A site that mixes exposed hydrophobic side chains with charged ones poses a double problem: a binder has to cover the greasy patches while leaving the polar groups with partners or with water. The site here, on an ArnR1-like winged helix-turn-helix domain-containing protein from Nitrososphaeria, was of that kind. All structures were computed, and every change in binding described below is a prediction rather than a measurement.

Target sequence: MKNYEFVRMWVLFHLGYLKSTEKVSESDEVKSFTLIDIWRLLKLSLVYDYPTILELWKLLEDLQHDGLIHIDEDAILSKSHLSITSKGLSFLMNVLKESKTNSDVNKIKERLYDLWAREARLKTPFAPFSLISKEAIKERLEKYLKEIEQGKK

Starting design, an 89-residue helical minibinder: SRRERELELLERALNRLEAFLERFFDRNGDDDERSEERVADRFTDTDEFQDIVRRLSREAGADTDDTEEFLEDIVADAVEDIFRRRRRR

The predicted pose of the binder on its target:
């Protein structure tokens, strides 16, 4: 897979954002990303360089092995549900807070935010629905991470 | 492995489904809120959609009705996305 490191961060970013908005829901319906949902969004986002579903699944297994996500496996793999762990959210926040000392990391961050803006304009049901600033995204994720660390689970 | 073959078959089915849906929408879709459900219903009644359901059900070893419901949910989401995108401009 050509875009392995970028797709890793792209997945964590989207699962982290979705998790940060979960607590405002008053519905019994909990929105979550399945394998098929995230692959379809990734395909729309990258257009030409998106991974196959199998390549994406193997990447997700690597993320779970690293403790960064949890895969709730379904008998039909494409319906498996994905969530970010507290370790994954901490990892994501450390990457987002990193200063401009690592050019490879900064290129990933810049591309990630550029795609985020594009994805928001697509208005898909499982993608971010509003354009918000990079600072607002980081503030939202940071608030959520602090709540987890304060023992709320 | 069988799980890997299942994912490959699914990807082919979904690519075919999305390509067909885009062509179908271009011929039949207007920017009318009330037509989302009609477009989705007409699409899922086509022979091509039903063929995709049967092939995926057979290859995955899954119940055909469950497979159809799964793909119908994907179609409903895809149709909603298309209507939403064309309104935004």
């Amino acid at each position: 897979m050509k875009n392995y490191e970028f797709v890793r961060m792209w997945v964590l970013f989207h699962l982290g954002y979705l998790k940060s908005t979960e607590k405002v829901s008053e519905s019994d319906e909990v929105k979550s990303f399945t394998l098929i949902d995230i692959w379809r969004l990734l395909k729309l986002s990258l257009v030409y360089d998106y991974p196959t579903i199998l390549e994406l699944w193997k990447l997700l297994e690597d993320l779970q092995h690293d403790g960064l996500i949890h895969i709730d496996e379904d008998a039909i793999l494409s319906k498996s549900h994905l969530s970010i762990t507290s370790k994954g959210l901490s990892f994501l926040m450390n990457v987002l807070k990193e200063s401009k000392t690592n050019s490879d990391v900064n290129k990933i961050k810049e591309r990630l935010y550029d795609l985020w803006a594009r994805e928001a304009r697509l208005k898909t049901p499982f993608a971010p629905f509003s354009l918000i600033s990079k600072e607002a995204i980081k503030e939202r994720l940071e608030k959520y991470l602090k709540e987890i660390e304060q023992g709320k689970k | 492995s069988r799980r890997e073959r299942e994912l490959e078959l699914l990807e082919r089915a979904l690519n075919r489904l999305e390509a067909f849906l885009e062509r179908f929408f271009d011929r039949n879709g207007d920017d009318d809120e009330r037509s989302e459900e009609r477009v989705a219903d007409r699409f899922t009644d086509t022979d091509e959609f039903q063929d995709i359901v049967r092939r995926l059900s057979r290859e995955a070893g899954a119940d055909t009705d469950d497979t159809e419901e799964f793909l119908e949910d994907i179609v409903a989401d895809a149709v909603e996305d298309i209507f939403r995108r064309r309104r935004r401009r």

The binder faced the target mainly with helix 1 and helix 4. Mutations always refer to the binder, and each variant was built on and compared with the best design up to that point, called the working design.

R84M replaced a helix 4 arginine that hydrogen-bonded to the backbone of the target's K123. It was predicted to be neutral and was not kept. Methionine lay against K123 instead, so a nonpolar contact may have roughly made up for the lost bond.

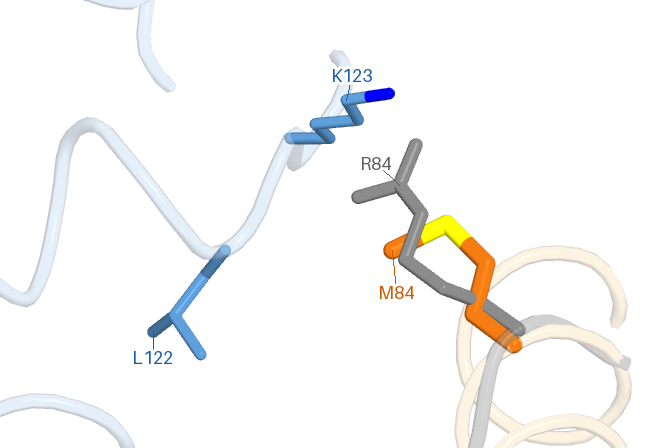
R84M near the target's L122 and K123, with the old side chain gray, the new one orange and target residues blue, as in all close-ups. Dashes in these pictures mark polar contacts in a single prediction; only those that persist from model to model count as bonds in the text.

L7Y and E11A were made together in helix 1. L7 had nestled among the target's I53, L54, W57 and L77, while E11 had rested on W39, T52 and I53 and hydrogen-bonded to the I53 backbone. The variant was predicted to bind more weakly and could not be placed reliably on the target. Tyrosine may have crowded the hydrophobic patch, and alanine cannot make the side-chain hydrogen bond, but the two effects could not be separated.

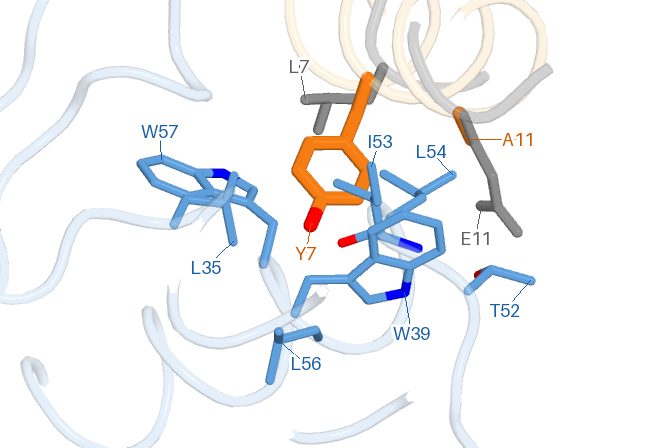
L7Y and E11A overlaid on the earlier pose, with the target's W39, T52, I53, L54 and W57.

E8N and E80R changed two peripheral glutamates, which only grazed the target's L54 and P125 respectively. Predicted affinity increased, and both mutations entered the working design. The new side chains remained just as marginal. Elsewhere, binder A60 gained the target's I76 and F70 gained S78, while binder L10 and L14 lost S78 and I36 respectively. The local contacts did not explain the gain, although a small shift in pose may have contributed.

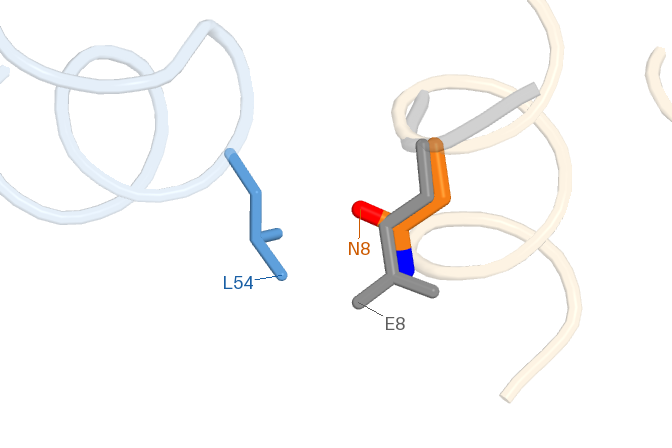
E8N beside the target's L54.

E11F was paired with R80K, altering the glutamate bonded to the target's I53 backbone and the arginine at the fringe of P125. The pair was predicted to impair binding severely, and no dependable pose emerged. Phenylalanine is bulky and cannot accept that hydrogen bond, making it a likelier cause than the conservative lysine.

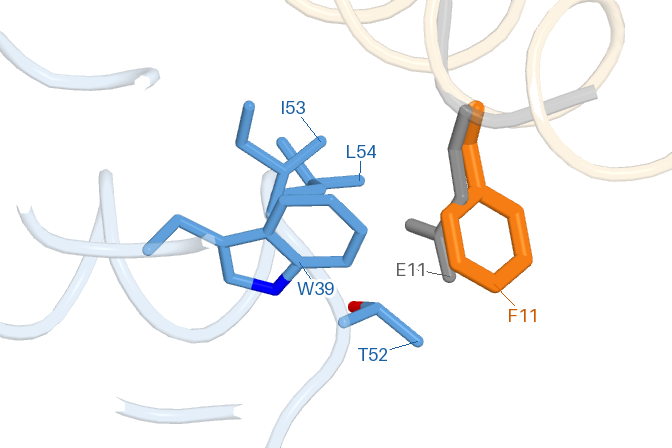
E11F with the target's W39, T52, I53 and L54.

E4Y and D77Y each removed a salt bridge. E4 had paired with the target's K58 and touched L54, and D77 had paired with R40 and touched P125. Predicted affinity decreased. Yet Y4 lay along the target's L54, W57 and K58 and hydrogen-bonded to E61, and Y77 spread over R40, L44, T124, P125 and F126. The broader coverage apparently did not repay the lost charge pairs, or the contact that binder E11 lost with the target's W39.

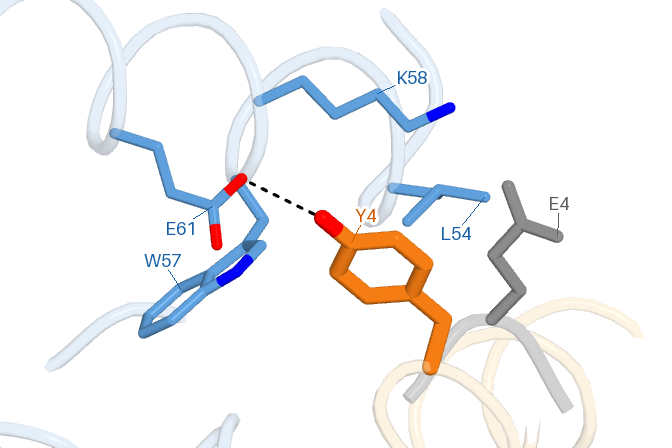
E4Y with the target's L54, W57, K58 and E61.

L14E and D81N changed a leucine resting on the target's W39 and an aspartate that then had no stable partner. This variant was predicted to bind much more weakly, and its position on the target was uncertain. Putting a carboxylate against the tryptophan probably carried a desolvation cost, though D81N may have shared responsibility.

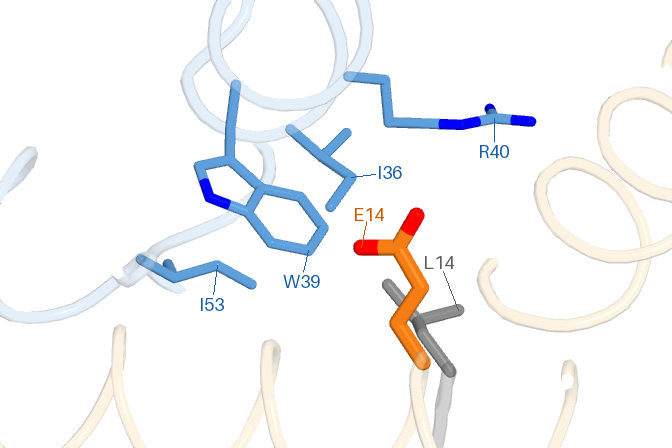
L14E overlaid on the earlier pose, with the target's I36, W39, R40 and I53.

E11D shortened the glutamate at the target's W39, T52 and I53, and A60V enlarged a helix 3 alanine touching I76. The combination was predicted to be strongly deleterious, with no trustworthy model of the complex. Aspartate keeps the charge but may have fallen short of the I53 backbone, and valine may have been too large beside I76.

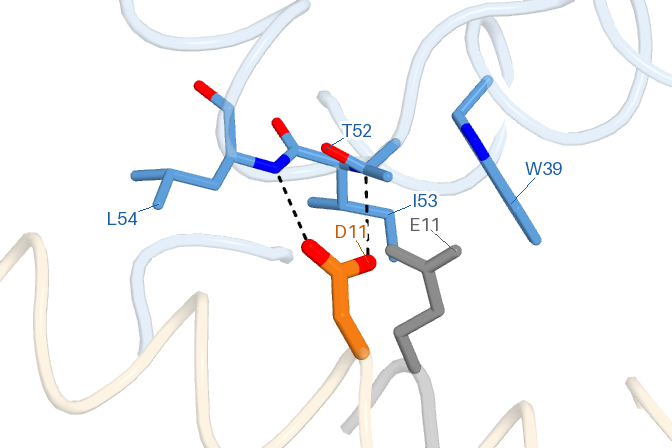
E11D with the target's W39, T52, I53 and L54.

R85M and R88L replaced two arginines near the end of helix 4, neither in lasting contact with the target. The variant was predicted to bind more tightly and became the working design. M85 settled against the target's L44, and L88 brushed L122. The new hydrophobic contact plausibly helped, as might removing positive charge near the target's K123, but neither mutation was tested alone.

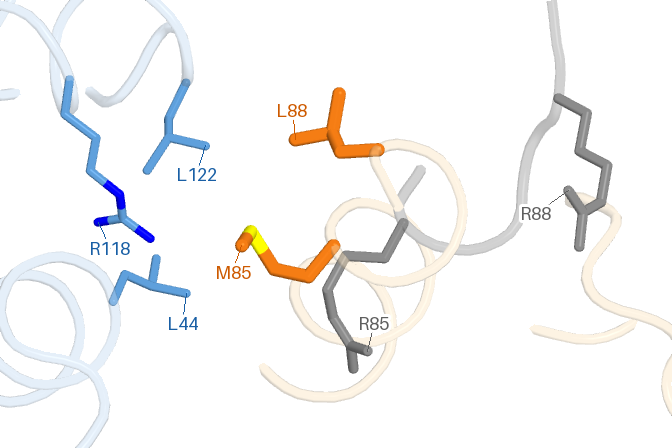
R85M and R88L with the target's L44, R118 and L122.

E11N was made by itself, at a glutamate that now touched the target's W39 and T52 and still bonded to the I53 backbone. Predicted affinity fell sharply. Asparagine kept only a faint contact with I53. This single change suggested that the position needed glutamate's reach and hydrogen-bond acceptor together, consistent with the earlier variants carrying alanine, phenylalanine or aspartate there.

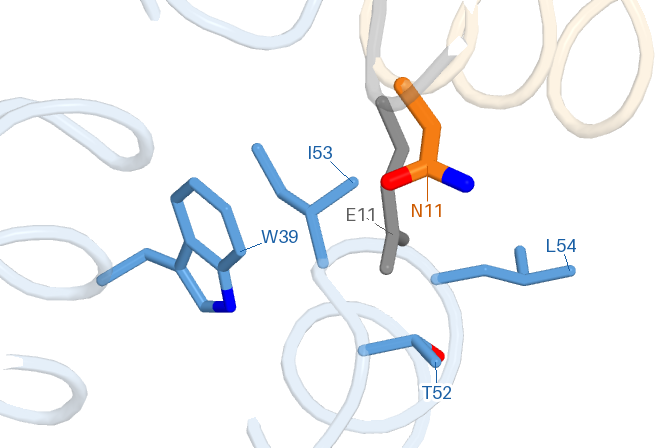
E11N with the target's W39, T52, I53 and L54.

A62K lengthened a loop alanine that sat against the target's I76. It was predicted to impair binding greatly. Lysine still touched I76, but binder T67 no longer did, and a new contact between binder R84 and the target's K123 did not compensate. The long, charged side chain probably disturbed the close fit around the isoleucine.

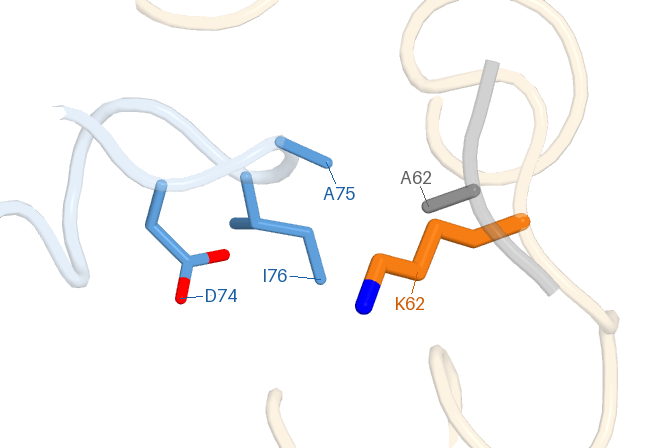
A62K with the target's D74, A75 and I76.

A60E and D77N came next. A60 had touched the target's I76, and D77 had engaged R40 through a salt bridge and a backbone hydrogen bond. Together they were predicted to be highly deleterious. E60 found no stable partner, N77 touched P125 in place of R40, and binder E6 lost its hold on the target's I76 and L77. Either a charge beside the isoleucine or the broken salt bridge could have been responsible.

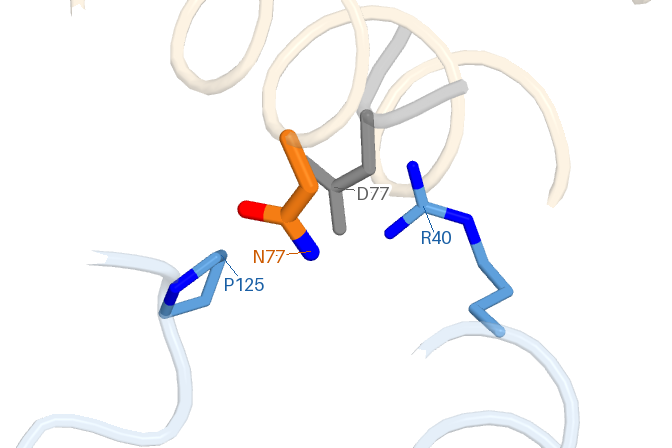
D77N with the target's R40 and P125.

E6D was combined with A78L. E6 had lain against the target's I76 and L77 and hydrogen-bonded to the L77 backbone, whereas A78 only skimmed R40. Predicted affinity dropped steeply. D6 held no lasting contact, L78 stayed marginal, and binder A60, A62 and T67 all came away from the target's I76. Aspartate was probably too short to reach that loop, although the larger leucine may also have disturbed the fit.

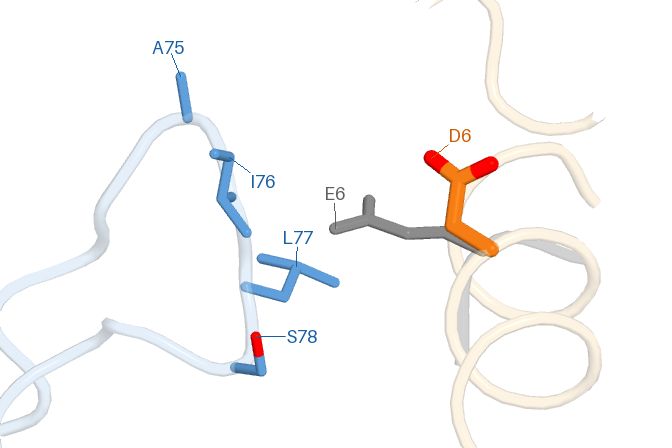
E6D with the target's A75, I76, L77 and S78.

E11Y and T67S altered the glutamate bonded to the target's I53 backbone and a helix 4 threonine touching I76. The variant was predicted to bind far more weakly, and its placement was unreliable. Tyrosine's hydroxyl was presumably ill positioned to stand in for the carboxylate, while serine gave up a methyl group that may have served I76.

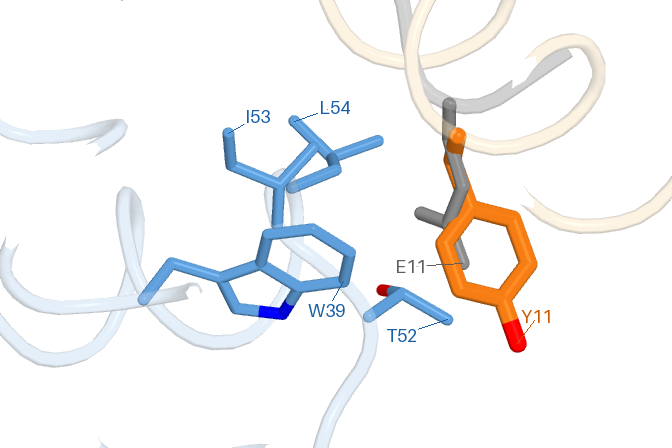
E11Y with the target's W39, T52, I53 and L54.

E6Q swapped an acid for an amide at the residue touching the target's I76 and L77 and bonded to the L77 backbone. It was predicted to improve binding and was carried forward. Q6 kept its contact and bond with L77 and added a hydrogen bond to the target's A75 backbone. Glutamine has glutamate's length but can donate as well as accept, which likely suited the loop's exposed backbone.

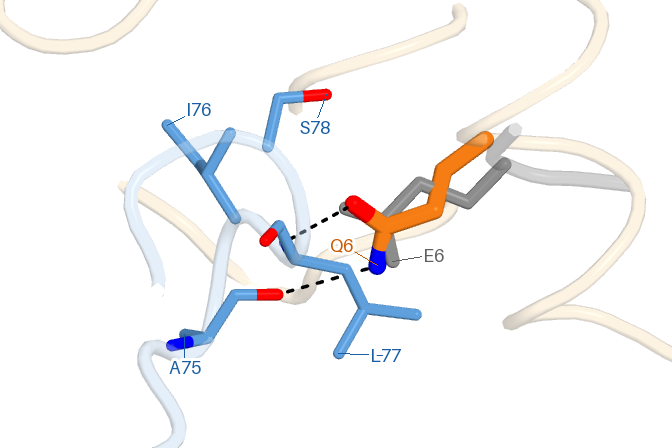
E6Q with the target's A75, I76, L77 and S78.

E11N returned alongside S35P, which changed a helix 2 serine with no regular target contact. E11 had still been bonded to the target's I53 backbone. The pair was predicted to be deleterious. N11 only grazed W39, T52 and I53, P35 made no lasting contact, and binder E18 lost its salt bridge to the target's K43. The shorter side chain at position 11 again seemed the likely cause.

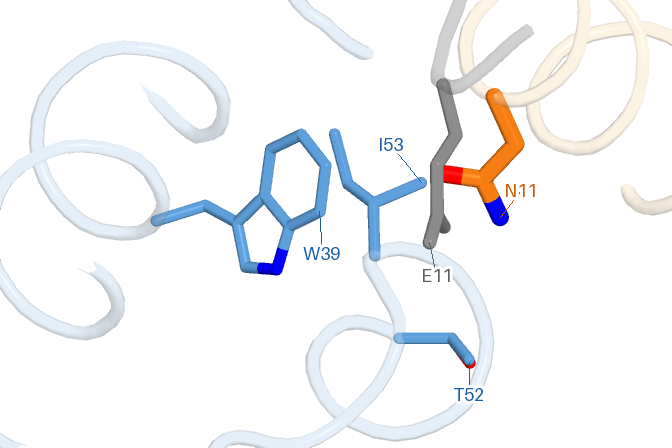
E11N with the target's W39, T52 and I53.

A60W and D77R enlarged the alanine at the target's I76 and reversed the charge of the aspartate hydrogen-bonded to R40. A large decrease in affinity was predicted. W60 still touched I76 and R77 formed a salt bridge with the target's D37, but binder Q6 lost its grip on A75 and L77. Tryptophan may have pushed that loop away, and arginine may have been repelled by R40.

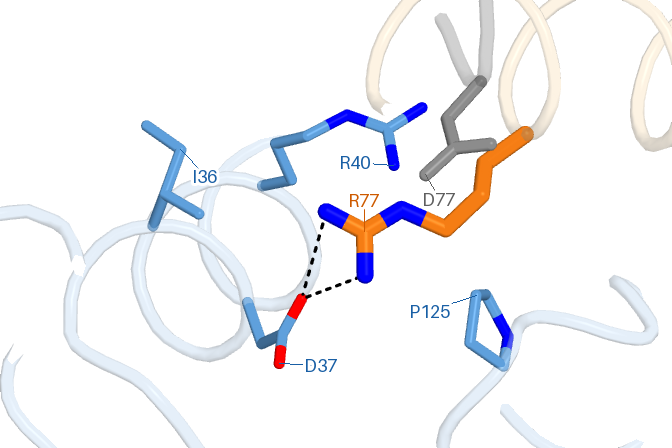
D77R with the target's I36, D37, R40 and P125.

The best design overall carried E6Q, E8N, E80R, R85M and R88L. It was predicted to bind much more tightly than the start, and its interface was modelled with confidence.

Final design: SRRERQLNLLERALNRLEAFLERFFDRNGDDDERSEERVADRFTDTDEFQDIVRRLSREAGADTDDTEEFLEDIVADAVRDIFRMRRLR

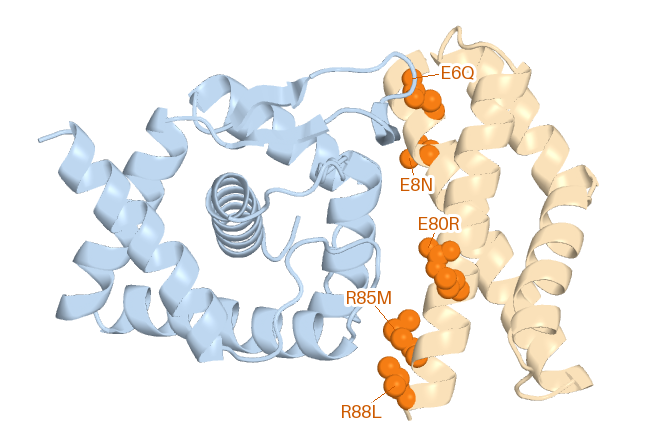
The final complex, with the target pale blue, the binder pale orange and side chains that differ from the start as orange spheres.

Against this target, the predictions favored above all a glutamate at binder position 11, lying on W39 and T52 and bonded to the I53 backbone. Every variant with a shorter or aromatic residue there was predicted to bind more weakly. Position 6 did best with glutamine, bonding to the backbone of the target's A75 and L77. Leucines at 7 and 14 covered the target's I53, L54, W57, L77 and W39, and binder L10, F70 and I74 covered I36. Around the target's I76, the predictions favored alanines at 60 and 62 and threonine at 67, with the clearest evidence at 62.

At the rim, the favored design kept acids at 4, 18, 77 and 81 facing the target's K58, K43 and R40, and R3 facing E61 and E73. It ended helix 4 with nonpolar residues at 85 and 88, near the target's L44 and L122. The predictions argued against bulk or charge beside I76, shortening the side chains that reach the target's backbone, and trading salt bridges for aromatic coverage, though much of that evidence came from paired mutations.